The starting design was a nanobody that sat across the strands of small ribosomal subunit protein bS6 from Caminibacter mediatlanticus, with one loop reaching a neighboring helix.

Target sequence: MSLRHYETMVIVKPTLTDEEKEAIIDNIKKVISDFKGEVVAVDNIGVRELAYPIEKFERGHYYIIYYKAPAEAVIELERQLRYNEEVLRFMTVKYETKKDIKRWEEMAKNV

Starting nanobody: EVQLVESGGGVVQPGGSLRLSCVASRIPYTIYFMAWYRQTPGNQRDWLATIDLDGSTRYADSVKGRFTVSRDNAKNTVYLQMNSLRPEDTALYYCRDDVRDYWGQGTLVTVSS

Modelled complex:
């Protein structure tokens, strides 16, 4: 199984408790590890005002997760995020070239 | 460090058009939401338009129909096409990465006869 470099941006409801947010992050880590992947860094960006409302929320709590995983882990992670009503939005980016992977490593290291 | 650099500002007559550019340095860098804002002296920055990584766009009511945001991911560049410009569009225009909270330096647009 080939591990590829990914980052996933996740916006969760700003009304969640710290424990509820931690549970979402822990589940992301579990999904990735179940497919023999590794979460390298979690950037807890914090609460931001949204430029446009999502599900009538005008604010959201942003995370960026840097991880290495096989493609099937990403498919399952996005499936779970899609059905989690506490998740307002998510987007995943794959880093493929040597230059892109080096930049990914620098960003993850500086979290 | 990622830097956002706006360009394309200048002086234009009412009814005219300008195209602003925002170039992100330090490629590769993922910009999930790139937004345009403008500011007049003594006021807060006003959101104008946002383009998502997938190309979806949103506009403030004040510019809808006159301004168009677009992106060229190969050039790591986001554009703001401004048509039917009015004197009240005179402002300093900024681009912003809304997720990572990086701002450009701004480019000045003056709409005056």
């Amino acid at each position: 199984m080939s591990l590829r470099h990914y980052e996933t941006m996740v916006i969760v409801k700003p009304t969640l408790t710290d424990e509820e947010k931690e549970a979402i992050i822990d589940n992301i880590k579990k999904v990735i590890s179940d497919f023999k992947g590794e979460v390298v860094a979690v950037d807890n960006i914090g609460v931001r005002e949204l430029a446009y409302p999502i599900e009538k929320f005008e604010r959201g709590h942003y995370y960026i997760i840097y991880y290495k995983a096989p493609a099937e882990a990403v498919i399952e992670l996005e499936r779970q995020l899609r059905y989690n009503e506490e998740v307002l939005r998510f987007m995943t980016v794959k880093y493929e070239t040597k230059k892109d992977i080096k930049r990914w490593e620098e960003m993850a290291k500086n979290v | 460090e990622v830097q956002l650099v706006e360009s394309g500002g200048g002086v234009v007559q009412p009814g005219g058009s300008l195209r602003l550019s925002c170039v992100a340095s330090r490629i590769p860098y993922t910009i999930y939401f790139m937004a345009w804002y403008r500011q007049t002296p003594g006021n807060q920055r006003d959101w104008l338009a946002t383009i998502d990584l997938d190309g979806s766009t949103r506009y403030a009511d004040s510019v809808k129909g006159r301004f168009t945001v677009s992106r060229d991911n190969a050039k790591n560049t986001v554009y703001l096409q401004m048509n039917s410009l009015r004197p009240e569009d005179t402002a300093l225009y900024y681009c912003r990465d809304d997720v990572r909270d990086y701002w450009g330096q701004g480019t000045l647009v003056t709409v005056s006869s």

Residues are numbered sequentially along each chain, not by an antibody scheme. In the first binding loop, CDR1, Y32 lay against the target's M9, M91 and V93 and hydrogen bonded to its E7. In CDR2, D52 and D54 formed salt bridges with target R89, while CDR3 reached target E7, Y62, I64 and Y66. All structures and outcomes here came from computation rather than experiment.

The first mutant carried Y29M and D101E. Y29 had rested on target M107, and D101 had grazed target R48. The ranking hardly moved. M29 kept the M107 contact and the longer E101 formed a salt bridge with R48, but with no net benefit, neither swap was kept.

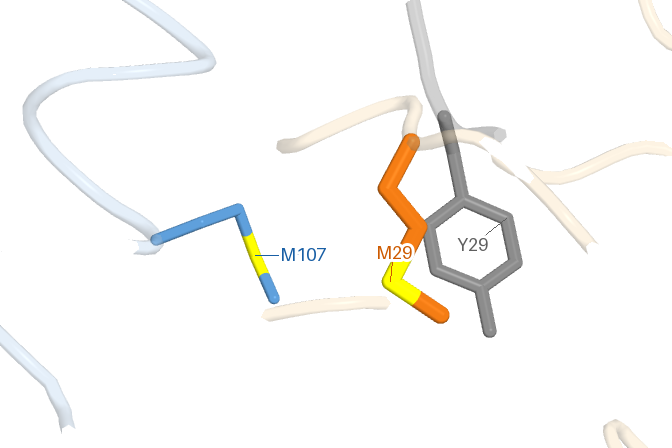
Y29M beside target M107, with the old side chain in gray, the new one in orange and the target in blue. The close-ups each come from a single predicted structure, whose polar contacts are dashed; the text goes by what most predictions agree on, which may be fewer bonds.

Next came P28N, Y32K, D54Q and R58F. P28 had touched target D100 and R103, Y32 the patch around M9, D54 target R89, and R58 target Y52. This mutant ranked far lower and could not be placed reliably on the target. A charged lysine may have suited the greasy patch poorly, though any of the four swaps could have contributed.

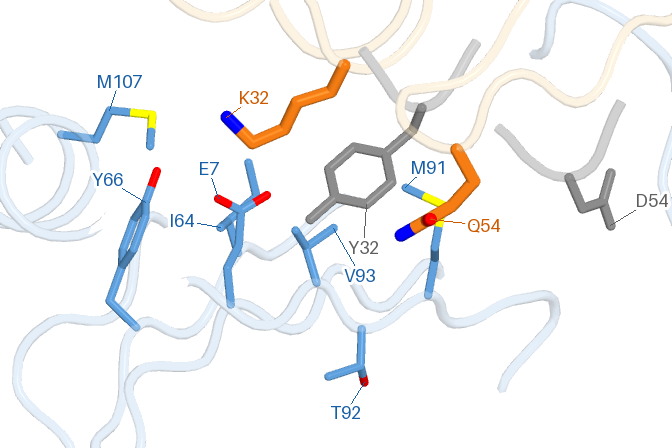
Y32K and D54Q, with target residues including E7, M91 and V93.

Y32N and V99I changed the same tyrosine and a valine that leaned on target Y62. The pair was expected to hurt. Its pose was too uncertain to read contacts from, but a small, polar asparagine plausibly could not cover the surface that the ring had.

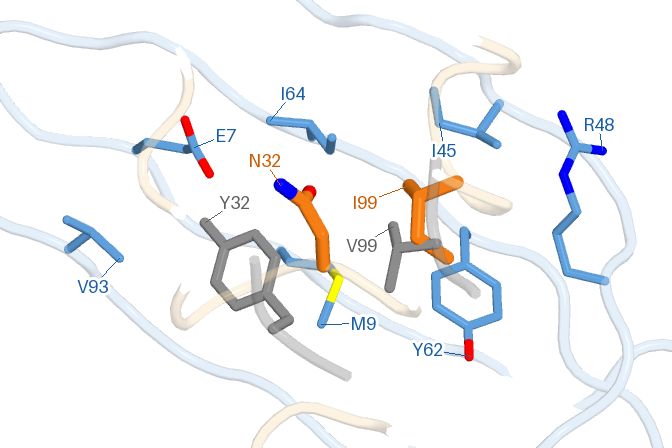
V99I and Y32N, with target residues including E7, M9 and Y62.

D98E and R100Y both altered CDR3. D98 had only skimmed target R48 and A51, whereas R100 had a salt bridge to E7, a hydrogen bond to Y66 and contact with I64. The mutant ranked higher and became the working design. E98 hydrogen bonded to target Y62, and Y100 settled against I45. The binder's T30 and R96 also gained hydrogen bonds, to target E7 and the E49 backbone respectively. Glutamate's extra reach and a ring on a nonpolar surface may together have outweighed the lost salt bridge.

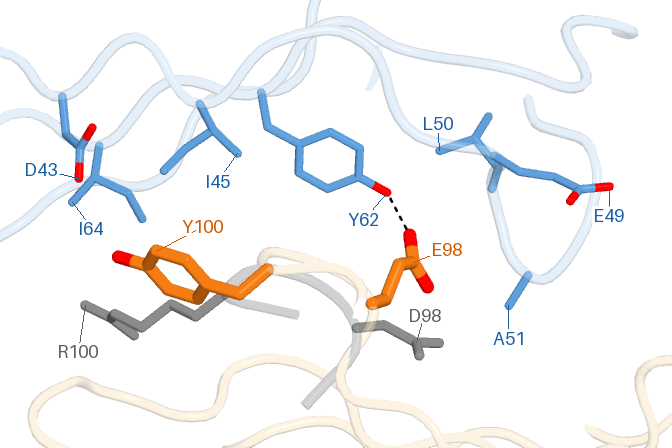
R100Y and D98E, with target residues including I45, Y62 and I64.

E98N and V99K replaced two residues that both touched target Y62. They were predicted to destabilize the complex. N98 bonded to the target's E49 backbone instead, and K99 stretched along I45, Y62 and I64. Putting a charge on that largely nonpolar surface may have been costly, as may losing the bond from binder R96 to E49.

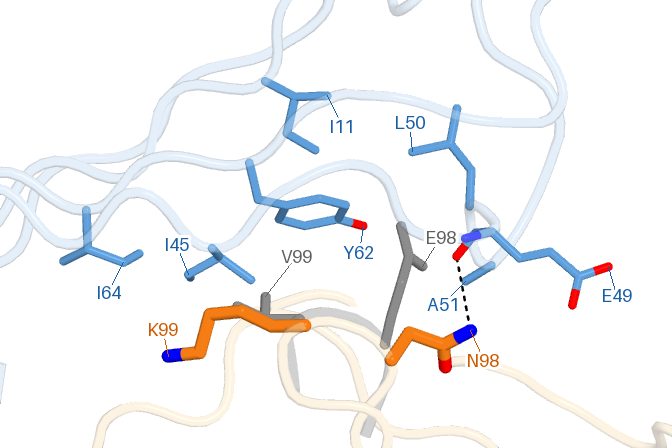
E98N and V99K, with target residues including I45, E49 and Y62.

Another mutant combined R58E, at a residue hydrogen bonded to target Y52, with E98G, at one bonded to target Y62. It ranked lower. E58 still touched Y52 without the bond, and G98 made almost no contact. The two missing hydrogen bonds were a plausible cause.

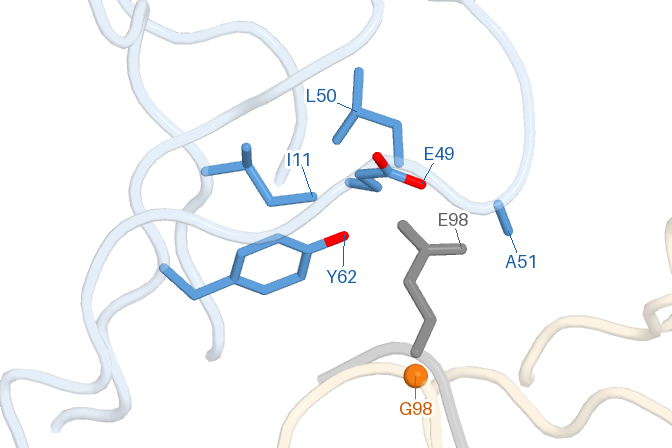
E98G, with target residues including L50, A51 and Y62.

Y32V and E98W shrank the residue covering target M9, M91 and V93 and enlarged the one at target Y62. The ranking fell sharply, and no dependable pose emerged. As before, removing the ring at position 32 went with an uncertain placement, although the bulky W98 could also have been responsible.

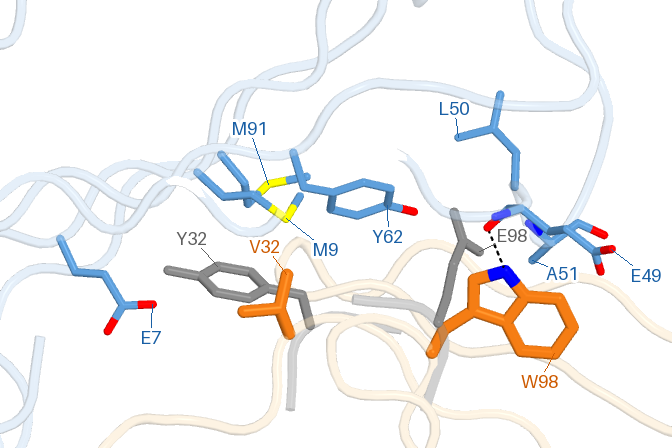
E98W and Y32V, with target residues including M9, Y62 and M91.

E98V and V99F revisited the pair beside target Y62. The predicted effect was about neutral, so the working design stood. V98 met target A51 and F99 spread over I45, Y62 and I64, while binder Y32 lost some contact. Added nonpolar packing may have made up for the glutamate's hydrogen bond.

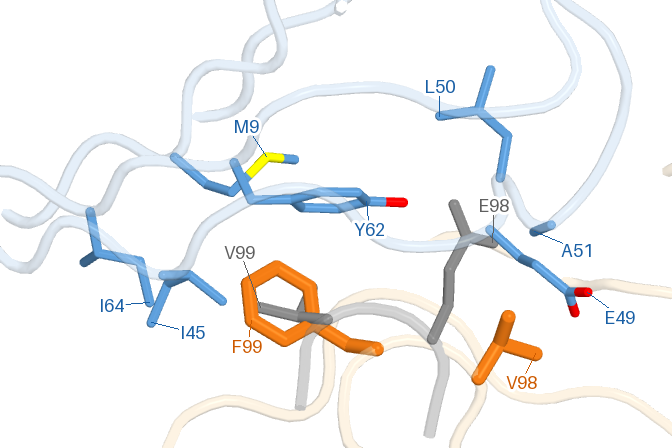
V99F and E98V, with target residues including I45, A51 and Y62.

In CDR2, D54Y was paired with R58K. In the working design D54 only brushed target M91, and R58 bonded to Y52 while sitting near the like-charged target R89. These swaps were predicted to stabilize the complex, and both were kept. Y54 lay against M91 and hydrogen bonded to the target's T92 backbone, while K58 still touched Y52. The gain could have come from the tyrosine's new contacts, less repulsion from R89, or both.

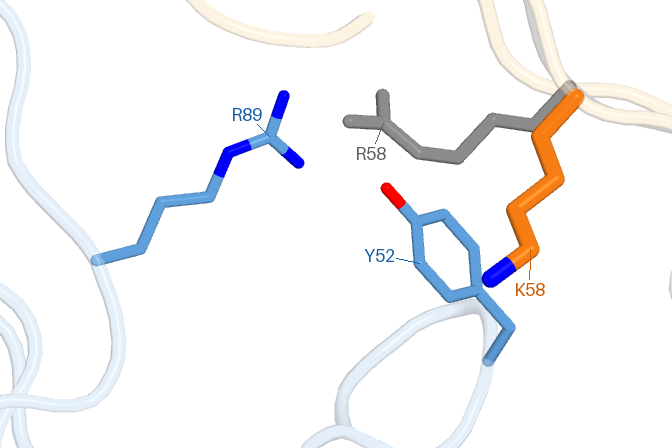
R58K beside target Y52 and R89.

Y54D and E98G then replaced that tyrosine and the glutamate touching target L50, A51 and Y62. The mutant ranked far lower. Its pose shifted, with D54 forming a salt bridge to target R89 and G98 scarcely reaching the target. One charge pair apparently could not replace packing and hydrogen bonds in two loops.

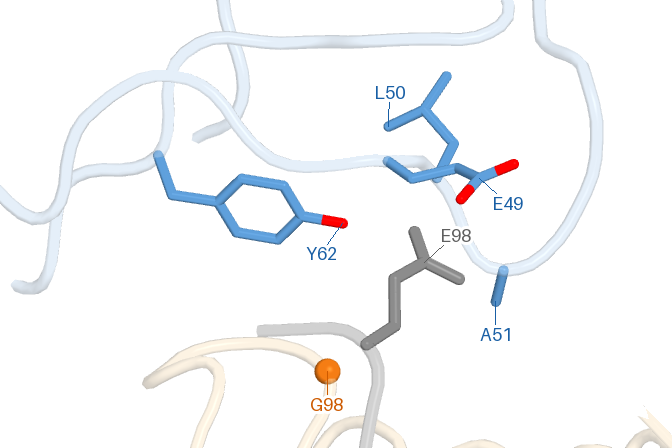
E98G, with target E49, L50, A51 and Y62.

Y29F and F33L changed two CDR1 rings, the first resting on target M107 and the second on M9, R89 and M91. The pair was expected to help and joined the working design. F29 stayed on M107 and L33 touched only M91, while binder T30 and Y32 gained contact with target V93 and I64 respectively. A smaller residue at 33 may have let its neighbors settle, but the contacts gave no clear explanation.

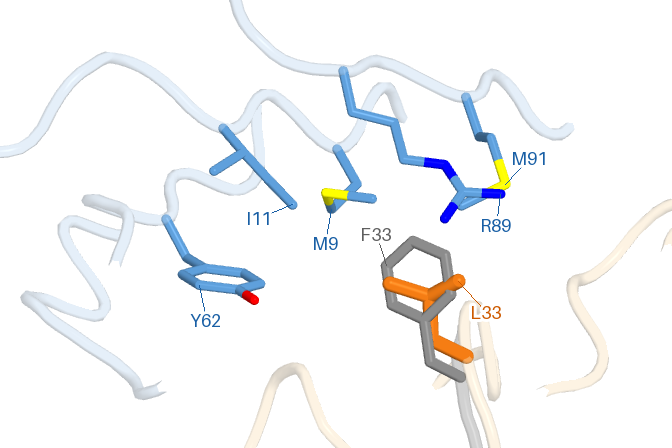
F33L, with target residues including M9, R89 and M91.

T30N and Y32W followed. T30 had touched target V93 and bonded to Y95, and Y32 had bonded to E7 from its nonpolar patch. The mutant ranked about level and was set aside. N30 bonded to both E7 and Y95, and W32 covered the same patch without the E7 bond. Binder P28 and F29 lost contact with target M107, perhaps cancelling any gain.

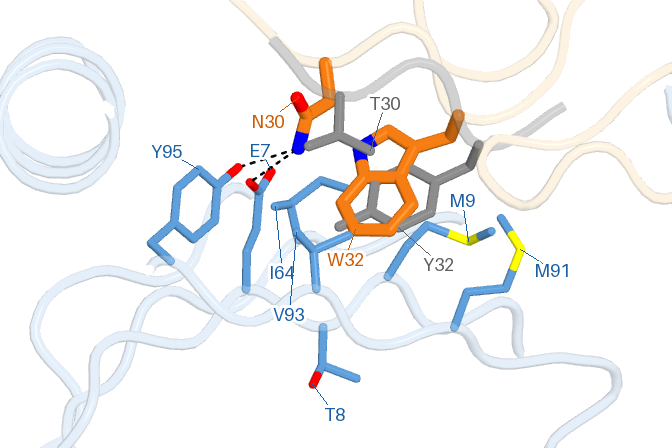
Y32W and T30N, with target residues including E7, M9 and Y95.

T30N and Y32W were tried again, this time with P28I and L53I. P28 had rested on target M107, and L53 had hovered at the edge of M91, T92 and V93. This combination ranked higher, and all four swaps entered the working design. I28 made little contact, but I53 met V93. N30 bonded to target E7, Y95 and R103, and W32 bonded to E7 and extended its contacts to T8. Comparison with the previous mutant suggested that one or both isoleucines made the difference, possibly by improving how CDR1 sat.

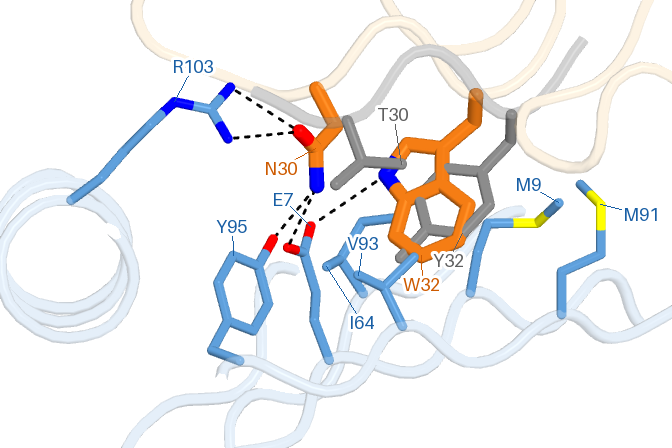
Y32W and T30N, with target residues including E7, Y95 and R103.

Y54F removed the hydroxyl from the residue bonded to the target's T92 backbone, and D101L replaced an acid beside target R48. Together they were predicted to destabilize the complex greatly. The pose shifted, leaving F54 against target M9, R89 and M91 and L101 against R48. The backbone bond may have held the binder in register, though losing the negative charge near R48 could also have mattered.

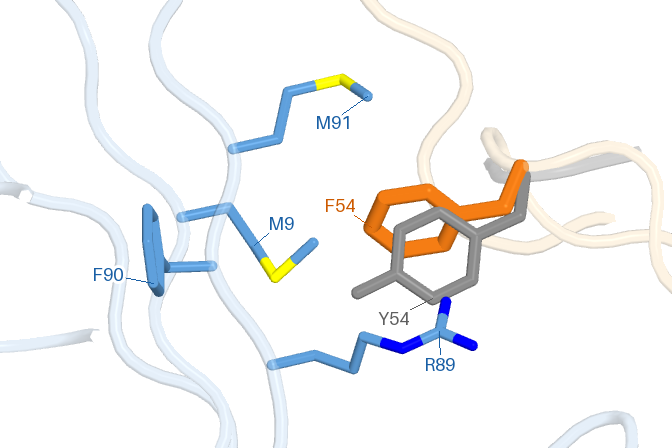
Y54F, with the old binder laid onto the new pose, beside target M9, R89, F90 and M91.

F29Y and R96G altered a ring touching target M107 and N110 and an arginine bonded to the target's E49 backbone. The result ranked lower. Y29 kept M107 and made a backbone hydrogen bond to R103 but lost N110, and G96 had no lasting contact. Losing the arginine's bond, or loosening CDR3 with glycine, was a possible cause, though neither swap was tested alone.

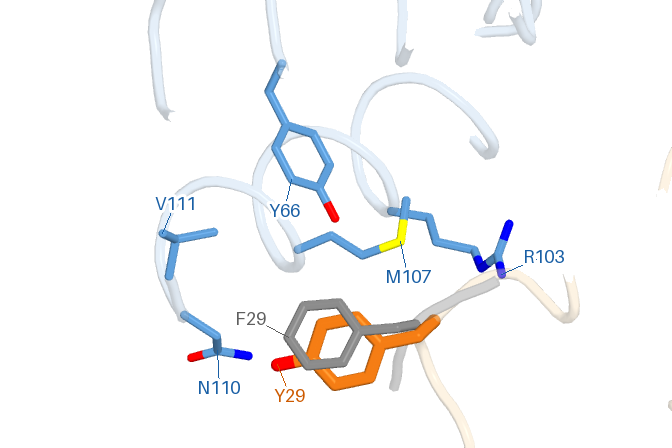
F29Y, with target residues including R103, M107 and N110.

N30D and W32F changed the two residues hydrogen bonded to target E7. They were expected to hurt badly. D30 lost the bonds to E7, Y95 and R103 and placed its negative charge beside E7, while F32 kept most of the packing but could not donate a hydrogen bond. Repulsion probably compounded the loss of E7's partners.

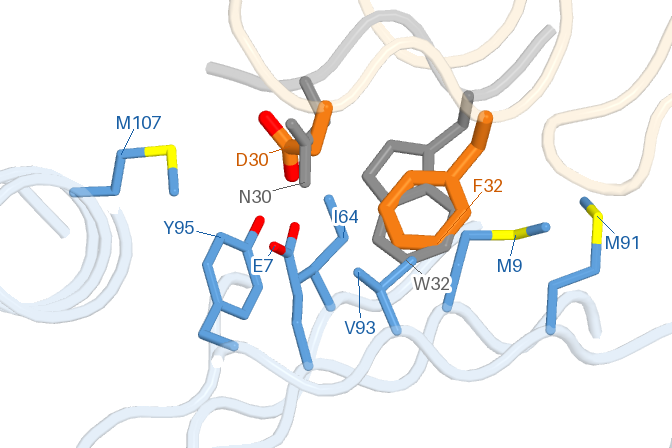
W32F and N30D, with target residues including E7, M91 and Y95.

Y54E and V99I replaced the tyrosine on target M91 and T92 and the valine on I45 and Y62. The mutant ranked below the working design. I99 added a contact with target M9, but E54 lost the T92 bond and hardly reached M91. That loss likely outweighed the extra packing.

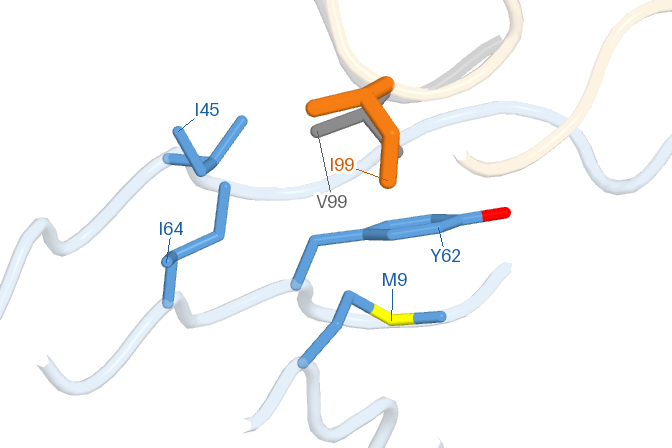
V99I, with target M9, I45, Y62 and I64.

The best design overall therefore carried P28I, Y29F, T30N, Y32W, F33L, L53I, D54Y, R58K, D98E and R100Y. It ranked far higher than the start, with a confidently predicted interface.

Final nanobody: EVQLVESGGGVVQPGGSLRLSCVASRIIFNIWLMAWYRQTPGNQRDWLATIDIYGSTKYADSVKGRFTVSRDNAKNTVYLQMNSLRPEDTALYYCRDEVYDYWGQGTLVTVSS

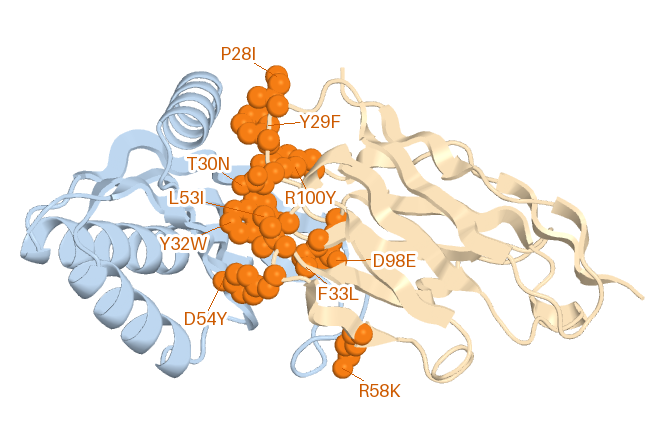
The whole final complex, with the target in pale blue, the binder in pale orange and side chains that differ from the start as orange spheres.

Against this target, the predictions favored aromatic residues that both cover nonpolar surface and make a hydrogen bond. That meant tryptophan or tyrosine at binder position 32, over target M9, M91 and V93 and bonded to E7, and tyrosine at 54, on M91 and bonded to the T92 backbone. Position 30 suited a neutral polar residue, asparagine or threonine, near target E7 and Y95. Around these, the best design placed nonpolar F29, L33 and I53 against target M107, M91 and V93 respectively, with D52 pairing with target R89 and K58 resting on target Y52.

In CDR3, the favored arrangement had R96 bonded to the target's E49 backbone, E98 bonded to Y62, V99 and Y100 on I45, and D101 beside R48, although a nonpolar V98 and F99 pair did about as well when tried. Because swaps always came in groups, the warnings are inferences. The predictions favored avoiding a nonaromatic residue at 32, an acid at 30, a lysine at 99, glycine at 96 or 98, and any replacement at 54 that gives up the hydrogen bond to the target's backbone.